The target is an ArnR1-like winged helix-turn-helix domain-containing protein: MEKEDEVRKYLLRKIYKLGAWGKHHVCESNLPKGFPSHLCSLVKDVAHDLKKEGLLVCRPSGHDSQWYLNRNKLKEIEQIIKEFLSK

The starting binder is a nanobody: QVQLQESGGGLVQAGGSLRLSCTTSGFTSDIDVISWFRQAPGEEREFVGAILVLFGLTDYADSVKGRFTISRDNAKNTFYLQMNSLKTEDTAVYYCAAAESFYTRDPGSYDYWGQGTQVTVSS

Modelled complex:
């Protein structure tokens, strides 16, 4: 059941690299973009789990909800994905 | 400097198996994806499959799903394409490619390419 953990980390890293914790966001329809096609429904489930944990924020916006990192949890998120961050 | 080199191509009978290797050097943590593409004479390059390097997630074109498998050697900078149940339509030059951007099937998004290795499947 290791794909869920990999999807979780990849999703957090994706949103982090896009700079989506302030003026930027990821539309819900674009959350699965860049993932293998068979994992698209899992990506959405993982996003909702991360929202429950307080690591992601979801803001309704017409037909396509806006997702971004919880800015107050940025250091915690960086710890989760630290081995995947380039410097 | 990222460099890729394919090997392991050759002639194989339909129904047979072949394993291609993509040997990498100069990889950094900025490389997000390794993909295999193939090109038959007179055709556009076709996506075969991909591995998201840091996460081990894979994806495959429908035409090869269940027959081809991508893996990585943990002790080496080598990625493999295991091709089983080969068909004559799998005949092509196979390329491995790497990208620093997020995964896509579009060959135009890949920054680094190998020289290619010929796979010929005879009936």
């Amino acid at each position: 059941m290791e794909k869920e953990d990999e999807v979780r980390k990849y999703l957090l890293r994706k949103i982090y690299k896009l700079g989506a914790w302030g003026k930027h966001h990821v539309c819900e329809s674009n959350l699965p973009k860049g993932f293998p096609s068979h994992l698209c429904s899992l990506v959405k489930d993982v996003a909702h789990d991360l929202k429950k944990e307080g690591l992601l924020v979801c803001r309704p916006s017409g037909h396509d909800s806006q997702w971004y990192l919880n800015r107050n949890k940025l250091k915690e998120i960086e710890q989760i994905i630290k081995e995947f961050l380039s410097k | 400097q990222v460099q890729l080199q394919e090997s392991g191509g050759g002639l194989v009978q339909a129904g047979g198996s072949l394993r291609l290797s993509c040997t990498t050097s100069g990889f950094t943590s900025d490389i997000d994806v390794i993909s295999w593409f193939r090109q038959a004479p007179g055709e556009e390059r076709e996506f075969v499959g991909a591995i998201l390097v840091l996460f081990g997630l894979t994806d495959y074109a429908d035409s090869v799903k269940g027959r081809f498998t991508i893996s990585r050697d943990n002790a080496k900078n080598t990625f493999y394409l295991q091709m089983n149940s080969l068909k004559t339509e799998d005949t092509a030059v196979y390329y491995c490619a790497a990208a620093e951007s997020f995964y896509t099937r579009d060959p135009g998004s890949y920054d680094y390419w190998g020289q290619g290795t010929q796979v010929t499947v005879s009936s």

The site has two parts: a helical face bearing target E6, K9, Y10, R13, K14, K17 and F84, and a loop, target G34 to P36, that leads into S37, H38 and L39. The nanobody meets it with all three binding loops, using D32 in CDR1, L52, L54, F55, L57 and D59 in CDR2, and F102 and Y103 in CDR3. Numbering runs sequentially along each chain and follows no antibody scheme.

Nothing here is measured; every structure and outcome is computed. Each trial makes one mutation in the parent sequence, meaning the best binder so far, and is judged against it.

## Trial 1: D59->L

Q: What happens to affinity for the target when D59->L is introduced into the binder?

A: Predicted affinity falls sharply. Binder D59 rests against target P36, and with leucine there the nanobody has no reliable placement on the target. Leucine might seem a natural partner for proline, but the result suggests that this position needs the aspartate's polarity or compact size.

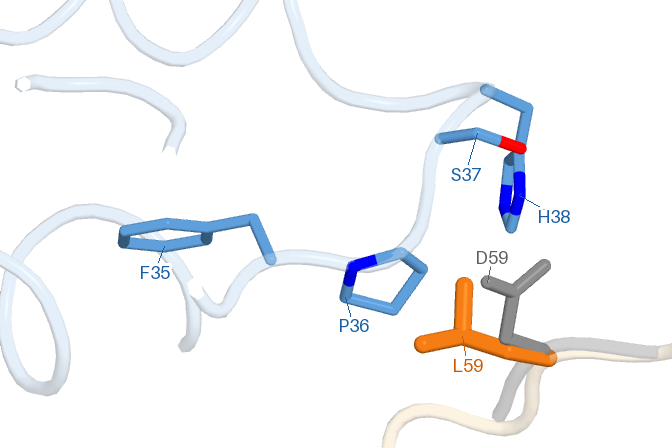
D59->L laid onto the parent's pose near target P36 and S37, with the old side chain gray, the new one orange and target residues blue. The close-ups each come from a single predicted structure, whose polar contacts are dashed; the discussion ignores those that don't recur across predictions.

## Trial 2: F55->I

Q: F55->I: keep or toss, binding-wise?

A: Toss; modelled binding worsens. The ring of binder F55 lies against target K9, Y10, R13 and F84, whereas the isoleucine variant cannot be placed with confidence. Isoleucine is still hydrophobic, but it branches right beside the backbone and may be the wrong shape for this patch.

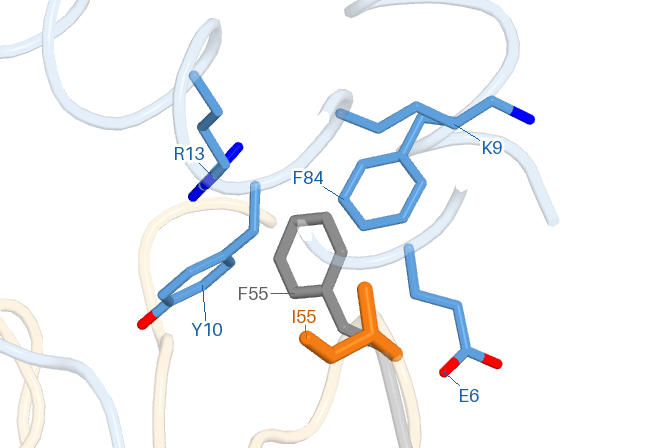
F55->I among target E6, K9, Y10, R13 and F84.

## Trial 3: F102->P

Q: Would you say the F102->P variant is a gain or a loss for binding?

A: A loss, by the prediction. Binder F102 covers target Y10, K14 and K17, and the proline variant finds no convincing pose. Proline removes a broad surface suited to tyrosine and the carbon stems of lysines, and it may also distort CDR3.

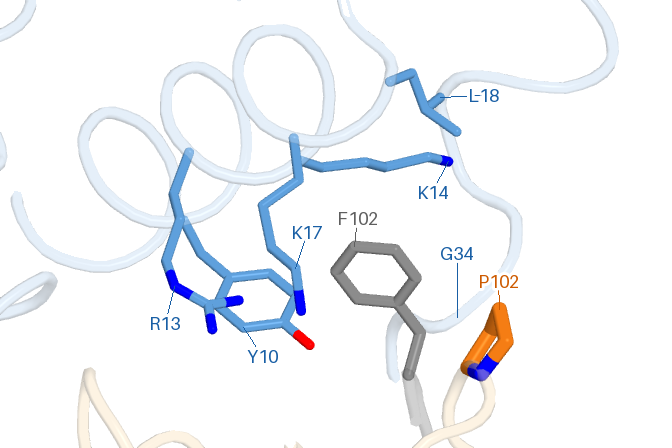
F102->P with nearby target residues, including Y10, K14 and K17.

## Trial 4: D59->M

Q: What does D59->M do to affinity for the target?

A: Computed affinity drops steeply. Where binder D59 meets target P36, methionine leaves the whole complex uncertain. A flexible hydrophobic side chain fails as the branched leucine does, which strengthens the inference that a short, polar group belongs beside this target loop.

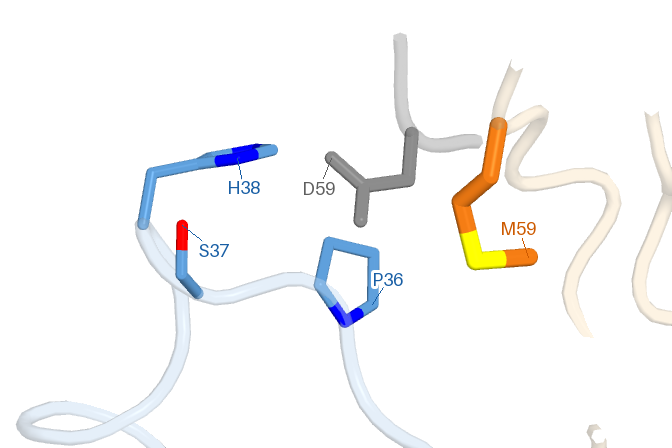
D59->M beside target P36, S37 and H38.

## Trial 5: D32->E

Q: D32->E: do we keep it or toss it?

A: Keep; predicted binding improves. Binder D32 forms salt bridges with target R13 and K17, and glutamate retains both. Two hydrogen bonds appear elsewhere, from binder S29 to the backbone of target K87 and from binder D59 to target S37. The extra methylene may let the charges pair while the rest of the nanobody settles more comfortably. E32 joins the parent sequence.

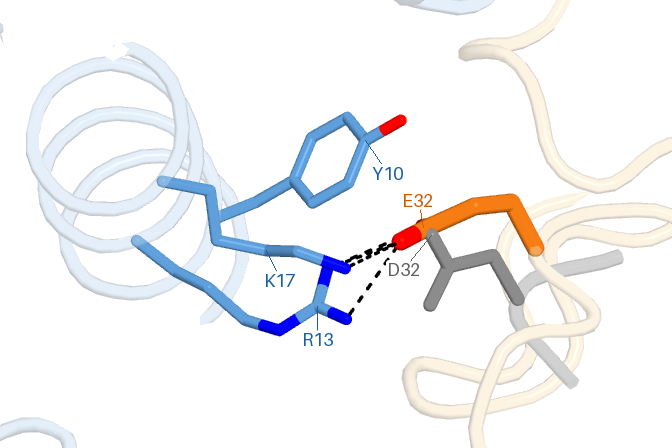
D32->E facing target Y10, R13 and K17.

## Trial 6: D30->S

Q: In your view, is D30->S a gain or a loss for binding?

A: Seemingly neither; the prediction is a wash. Binder D30, in CDR1, only grazes target K87, and serine makes no lasting contact at all. This peripheral charge appears to contribute little, and the parent sequence stays as it is.

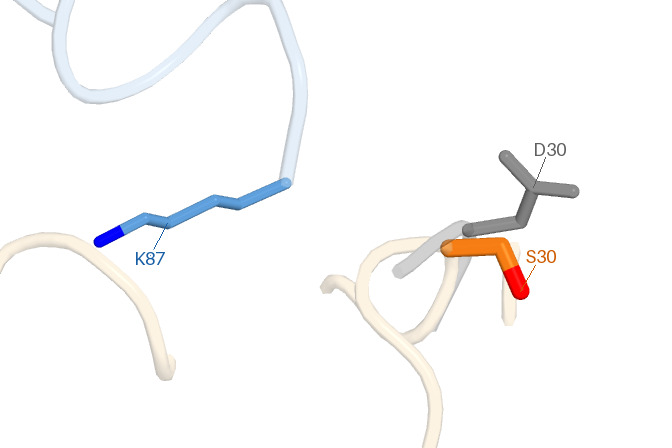
D30->S near target K87.

## Trial 7: L57->I

Q: What happens to affinity when the binder takes on L57->I?

A: Affinity is predicted to fall. Binder L57 reaches target K3, E6, P36 and L39, while isoleucine reaches only E6 and P36. Binder L52 also loses target P36, and binder D59 loses its hydrogen bonds to target S37. Moving the branch toward the backbone seems to cover less of the target and unsettle the neighbors in CDR2.

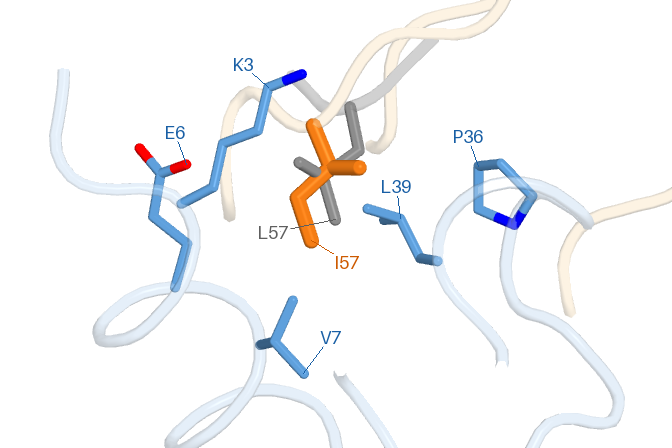
L57->I among target K3, E6, V7, P36 and L39.

## Trial 8: Y103->T

Q: Y103->T: keep or toss, as far as binding goes?

A: Toss; computed binding is far worse. Binder Y103 lies along target G34, F35 and P36, and with threonine no dependable pose emerges. A large, flat ring can cover an exposed stretch of loop that threonine is probably too short to reach.

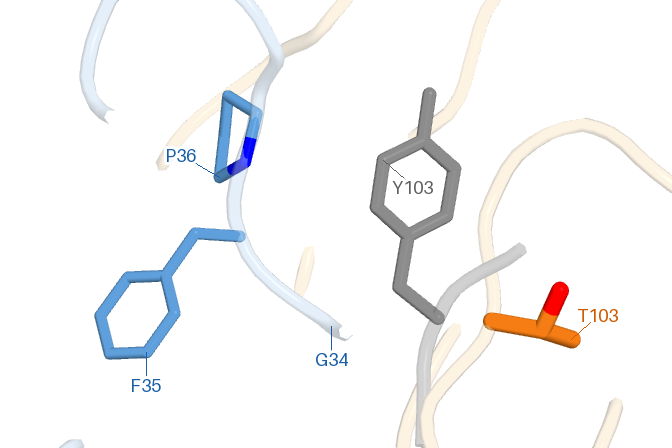
Y103->T laid onto the parent's pose beside target G34, F35 and P36.

## Trial 9: L52->A

Q: Would you call L52->A a gain or a loss for binding?

A: A large predicted loss. Binder L52 touches both target Y10 and P36, linking the helix and loop parts of the site. The alanine variant has no well-defined placement, plausibly because a lone methyl group leaves a hollow in the middle of the interface.

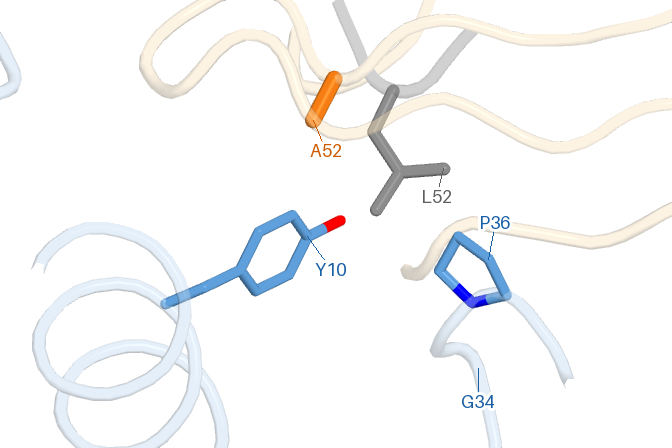
L52->A with target Y10, G34 and P36.

## Trial 10: T58->S

Q: How does affinity respond when T58->S is introduced?

A: Modelled affinity falls a long way. Threonine and serine alike only brush target P36 and H38, so the direct contacts do not explain it. However, binder L52 and L57 both lose contact with target P36. The threonine's methyl group may help hold CDR2 in the shape those neighbors need.

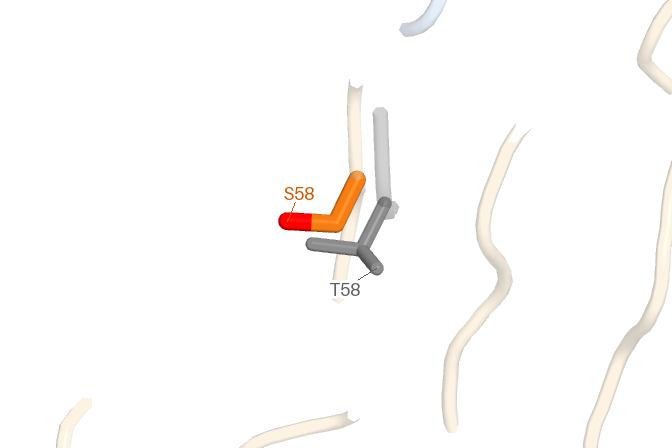
T58->S, with no target residue close enough to be drawn.

## Trial 11: S29->T

Q: S29->T: keep or toss?

A: Either; predicted binding is about the same. Binder S29 sits against target K87 and hydrogen bonds to its backbone, while threonine merely skims target R13 and S86. A bond to the very end of the target chain, which is likely to be mobile, seems to be worth little. The parent sequence retains S29.

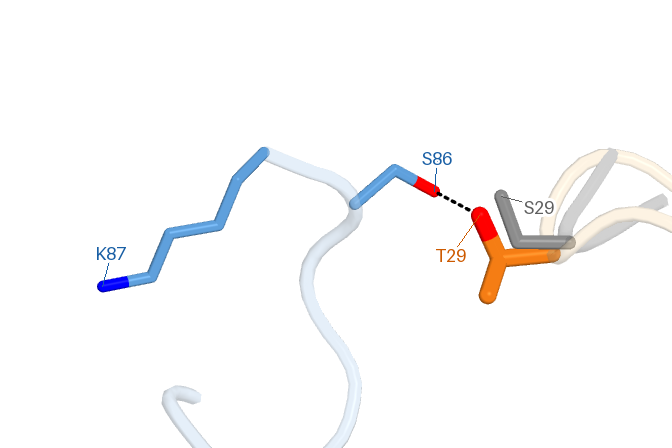
S29->T near target S86 and K87.

## Trial 12: Y103->D

Q: Can you tell me whether Y103->D is a gain or a loss for binding?

A: A heavy loss, as computed. The tyrosine's fit along target G34, F35 and P36 gives way to an uncertain pose. Those residues offer no charge to pair with aspartate. Since neutral threonine also fails here, the missing ring is the likeliest shared cause.

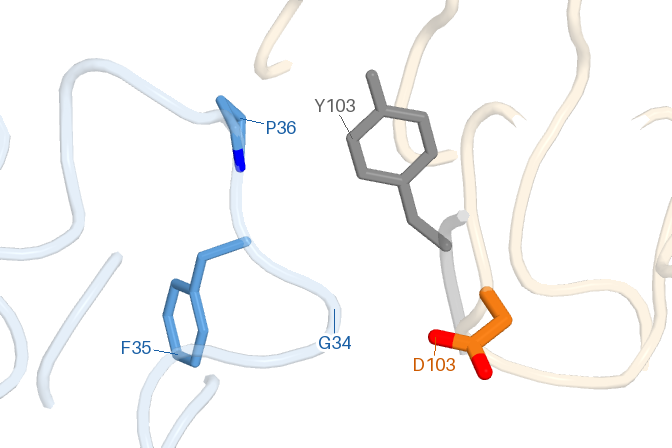
Y103->D laid onto the parent's pose next to target G34, F35 and P36.

## Trial 13: L52->I

Q: What happens to affinity for the target with L52->I?

A: Predicted affinity rises. Isoleucine touches target Y10 and P36 just as leucine does. Elsewhere, binder S29 no longer nestles against target K87, and binder F102 loses a contact with target L18, so the contacts alone do not account for the gain. Perhaps isoleucine fills the same space with a better shape. I52 is carried forward with E32.

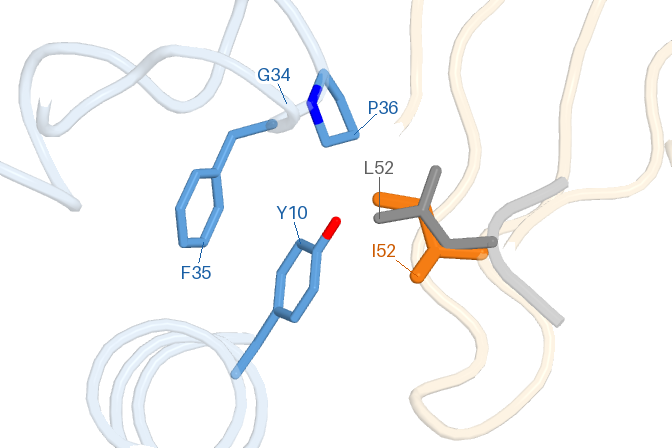
L52->I with target Y10, G34, F35 and P36.

## Trial 14: E32->L

Q: E32->L: keep or toss, binding-wise?

A: Toss; binding is expected to weaken. Leucine trades the glutamate's salt bridges to target R13 and K17 for contact with target Y10, while binder F102 loses target Y10 and regains L18. This basic patch apparently prefers an opposite charge to more hydrophobic surface.

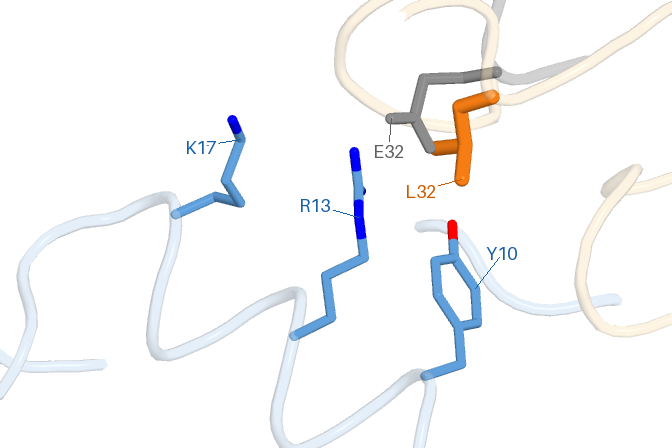
E32->L facing target Y10, R13 and K17.

## Trial 15: R105->E

Q: Is the R105->E variant a gain or a loss for binding, do you think?

A: A severe loss in the prediction. Binder R105, in CDR3, hardly reaches target S37, yet with glutamate the nanobody cannot be placed reliably. So slight a contact does not explain the result. Reversing the charge might disturb CDR3 itself, but that is conjecture.

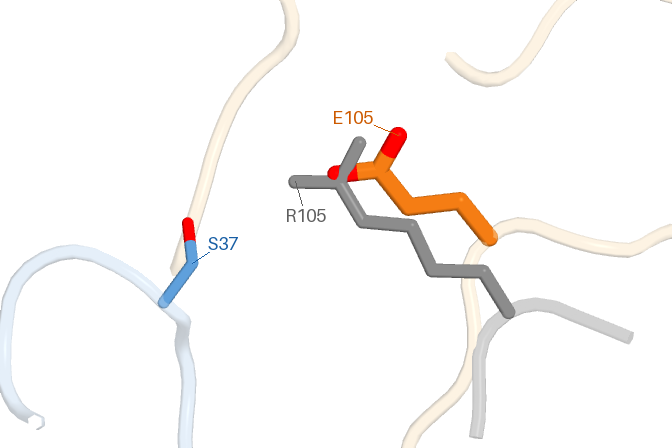
R105->E near target S37.

## Trial 16: F55->Y

Q: What becomes of affinity when F55->Y enters the binder?

A: Computed affinity falls. Tyrosine keeps the phenylalanine's contacts with target K9, Y10 and F84 but exchanges R13 for E6. Binder F102 picks up target K17, while binder D59 loses its hydrogen bond to the backbone of target S37. The added hydroxyl may be awkward to accommodate, nudging CDR2 out of position.

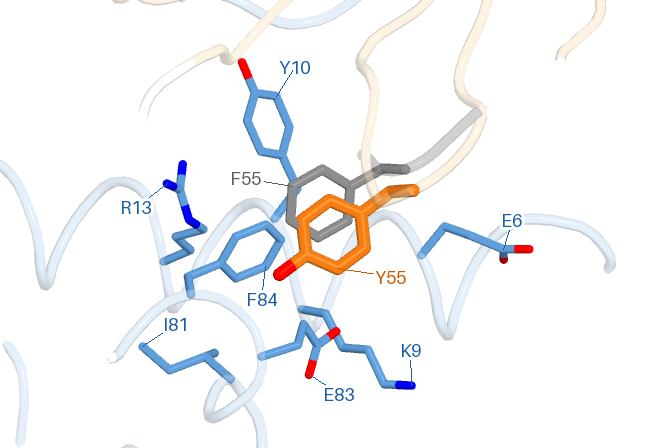
F55->Y among target residues including E6, K9, Y10, R13 and F84.

## Trial 17: F55->L

Q: F55->L: would you keep it or toss it?

A: Either; modelled binding hardly changes. Leucine holds target Y10 and adds E6, but gives up K9, R13 and F84. Binder L54 gains target Y10 and R13, and binder E32 gains a hydrogen bond to Y10. Against that, binder L57 loses target E6, and binder D59 loses its bond to the target S37 backbone. These shifts seem to cancel, so an aromatic ring looks optional here. F55 stays in the parent sequence.

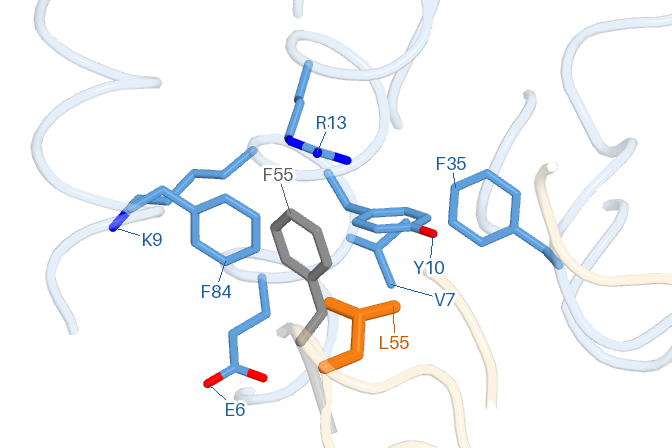
F55->L with target residues including E6, K9, Y10, R13 and F84.

## Trial 18: L57->W

Q: Would you judge L57->W a gain or a loss for binding?

A: A large predicted gain. Tryptophan keeps the leucine's contacts with target E6, P36 and L39, lets go of K3, adds V7, Y10 and F35, and hydrogen bonds to E6. Its broad indole ring seems to fill the space between helix and loop while offering an NH to a polar partner. Binder E32 gains a hydrogen bond to target Y10, binder L54 also meets Y10, and binder I52 reaches target F35, although binder F55 loses target K9 and R13. W57 is carried forward.

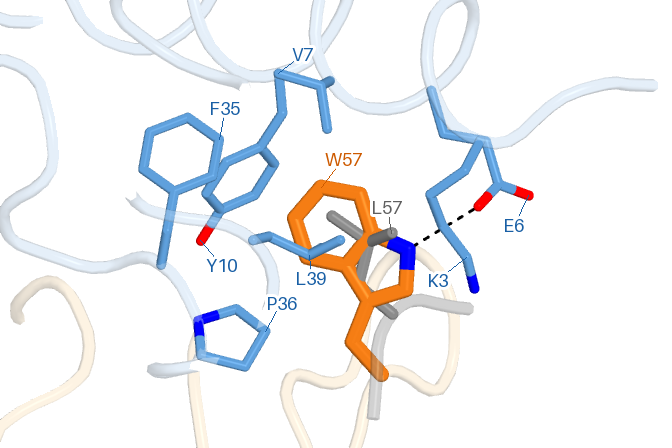
L57->W among target K3, E6, V7, Y10, F35, P36 and L39.

## What this target wants

The best design overall carries D32->E + L52->I + L57->W. It has a confidently modelled interface and is predicted to bind far better than the starting binder.

Its sequence is: QVQLQESGGGLVQAGGSLRLSCTTSGFTSDIEVISWFRQAPGEEREFVGAIIVLFGWTDYADSVKGRFTISRDNAKNTFYLQMNSLKTEDTAVYYCAAAESFYTRDPGSYDYWGQGTQVTVSS

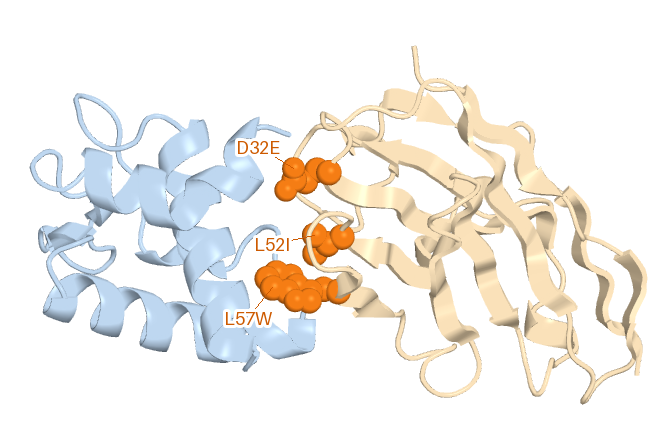
The whole final complex, with the target pale blue, the binder pale orange and the side chains that differ from the start as orange spheres.

The predictions favor a hydrophobic center spanning target Y10, F35 and P36. Tryptophan at binder position 57 serves it best, with isoleucine at 52. Binder L54 and F55 extend that surface to target F84, and position 55 accepts phenylalanine or leucine about equally. In CDR3, the rings of binder F102 and Y103 are preferred to every replacement tried, the first lying on target Y10 and K14 and the second on target G34 and F35.

Around that center, the predictions favor two acidic residues. Glutamate at binder position 32 pairs with target R13 and hydrogen bonds to Y10, and aspartate at 59 hydrogen bonds to target S37. Binder positions 29 and 30 tolerate the small changes tried.

They disfavor hydrophobic replacements for either acid, small side chains at binder positions 52 and 103, proline at 102, isoleucine at 55 or 57, and tyrosine at 55. They also favor retaining binder T58 and R105, which scarcely meet the target but whose tested mutations bring large losses in predicted binding.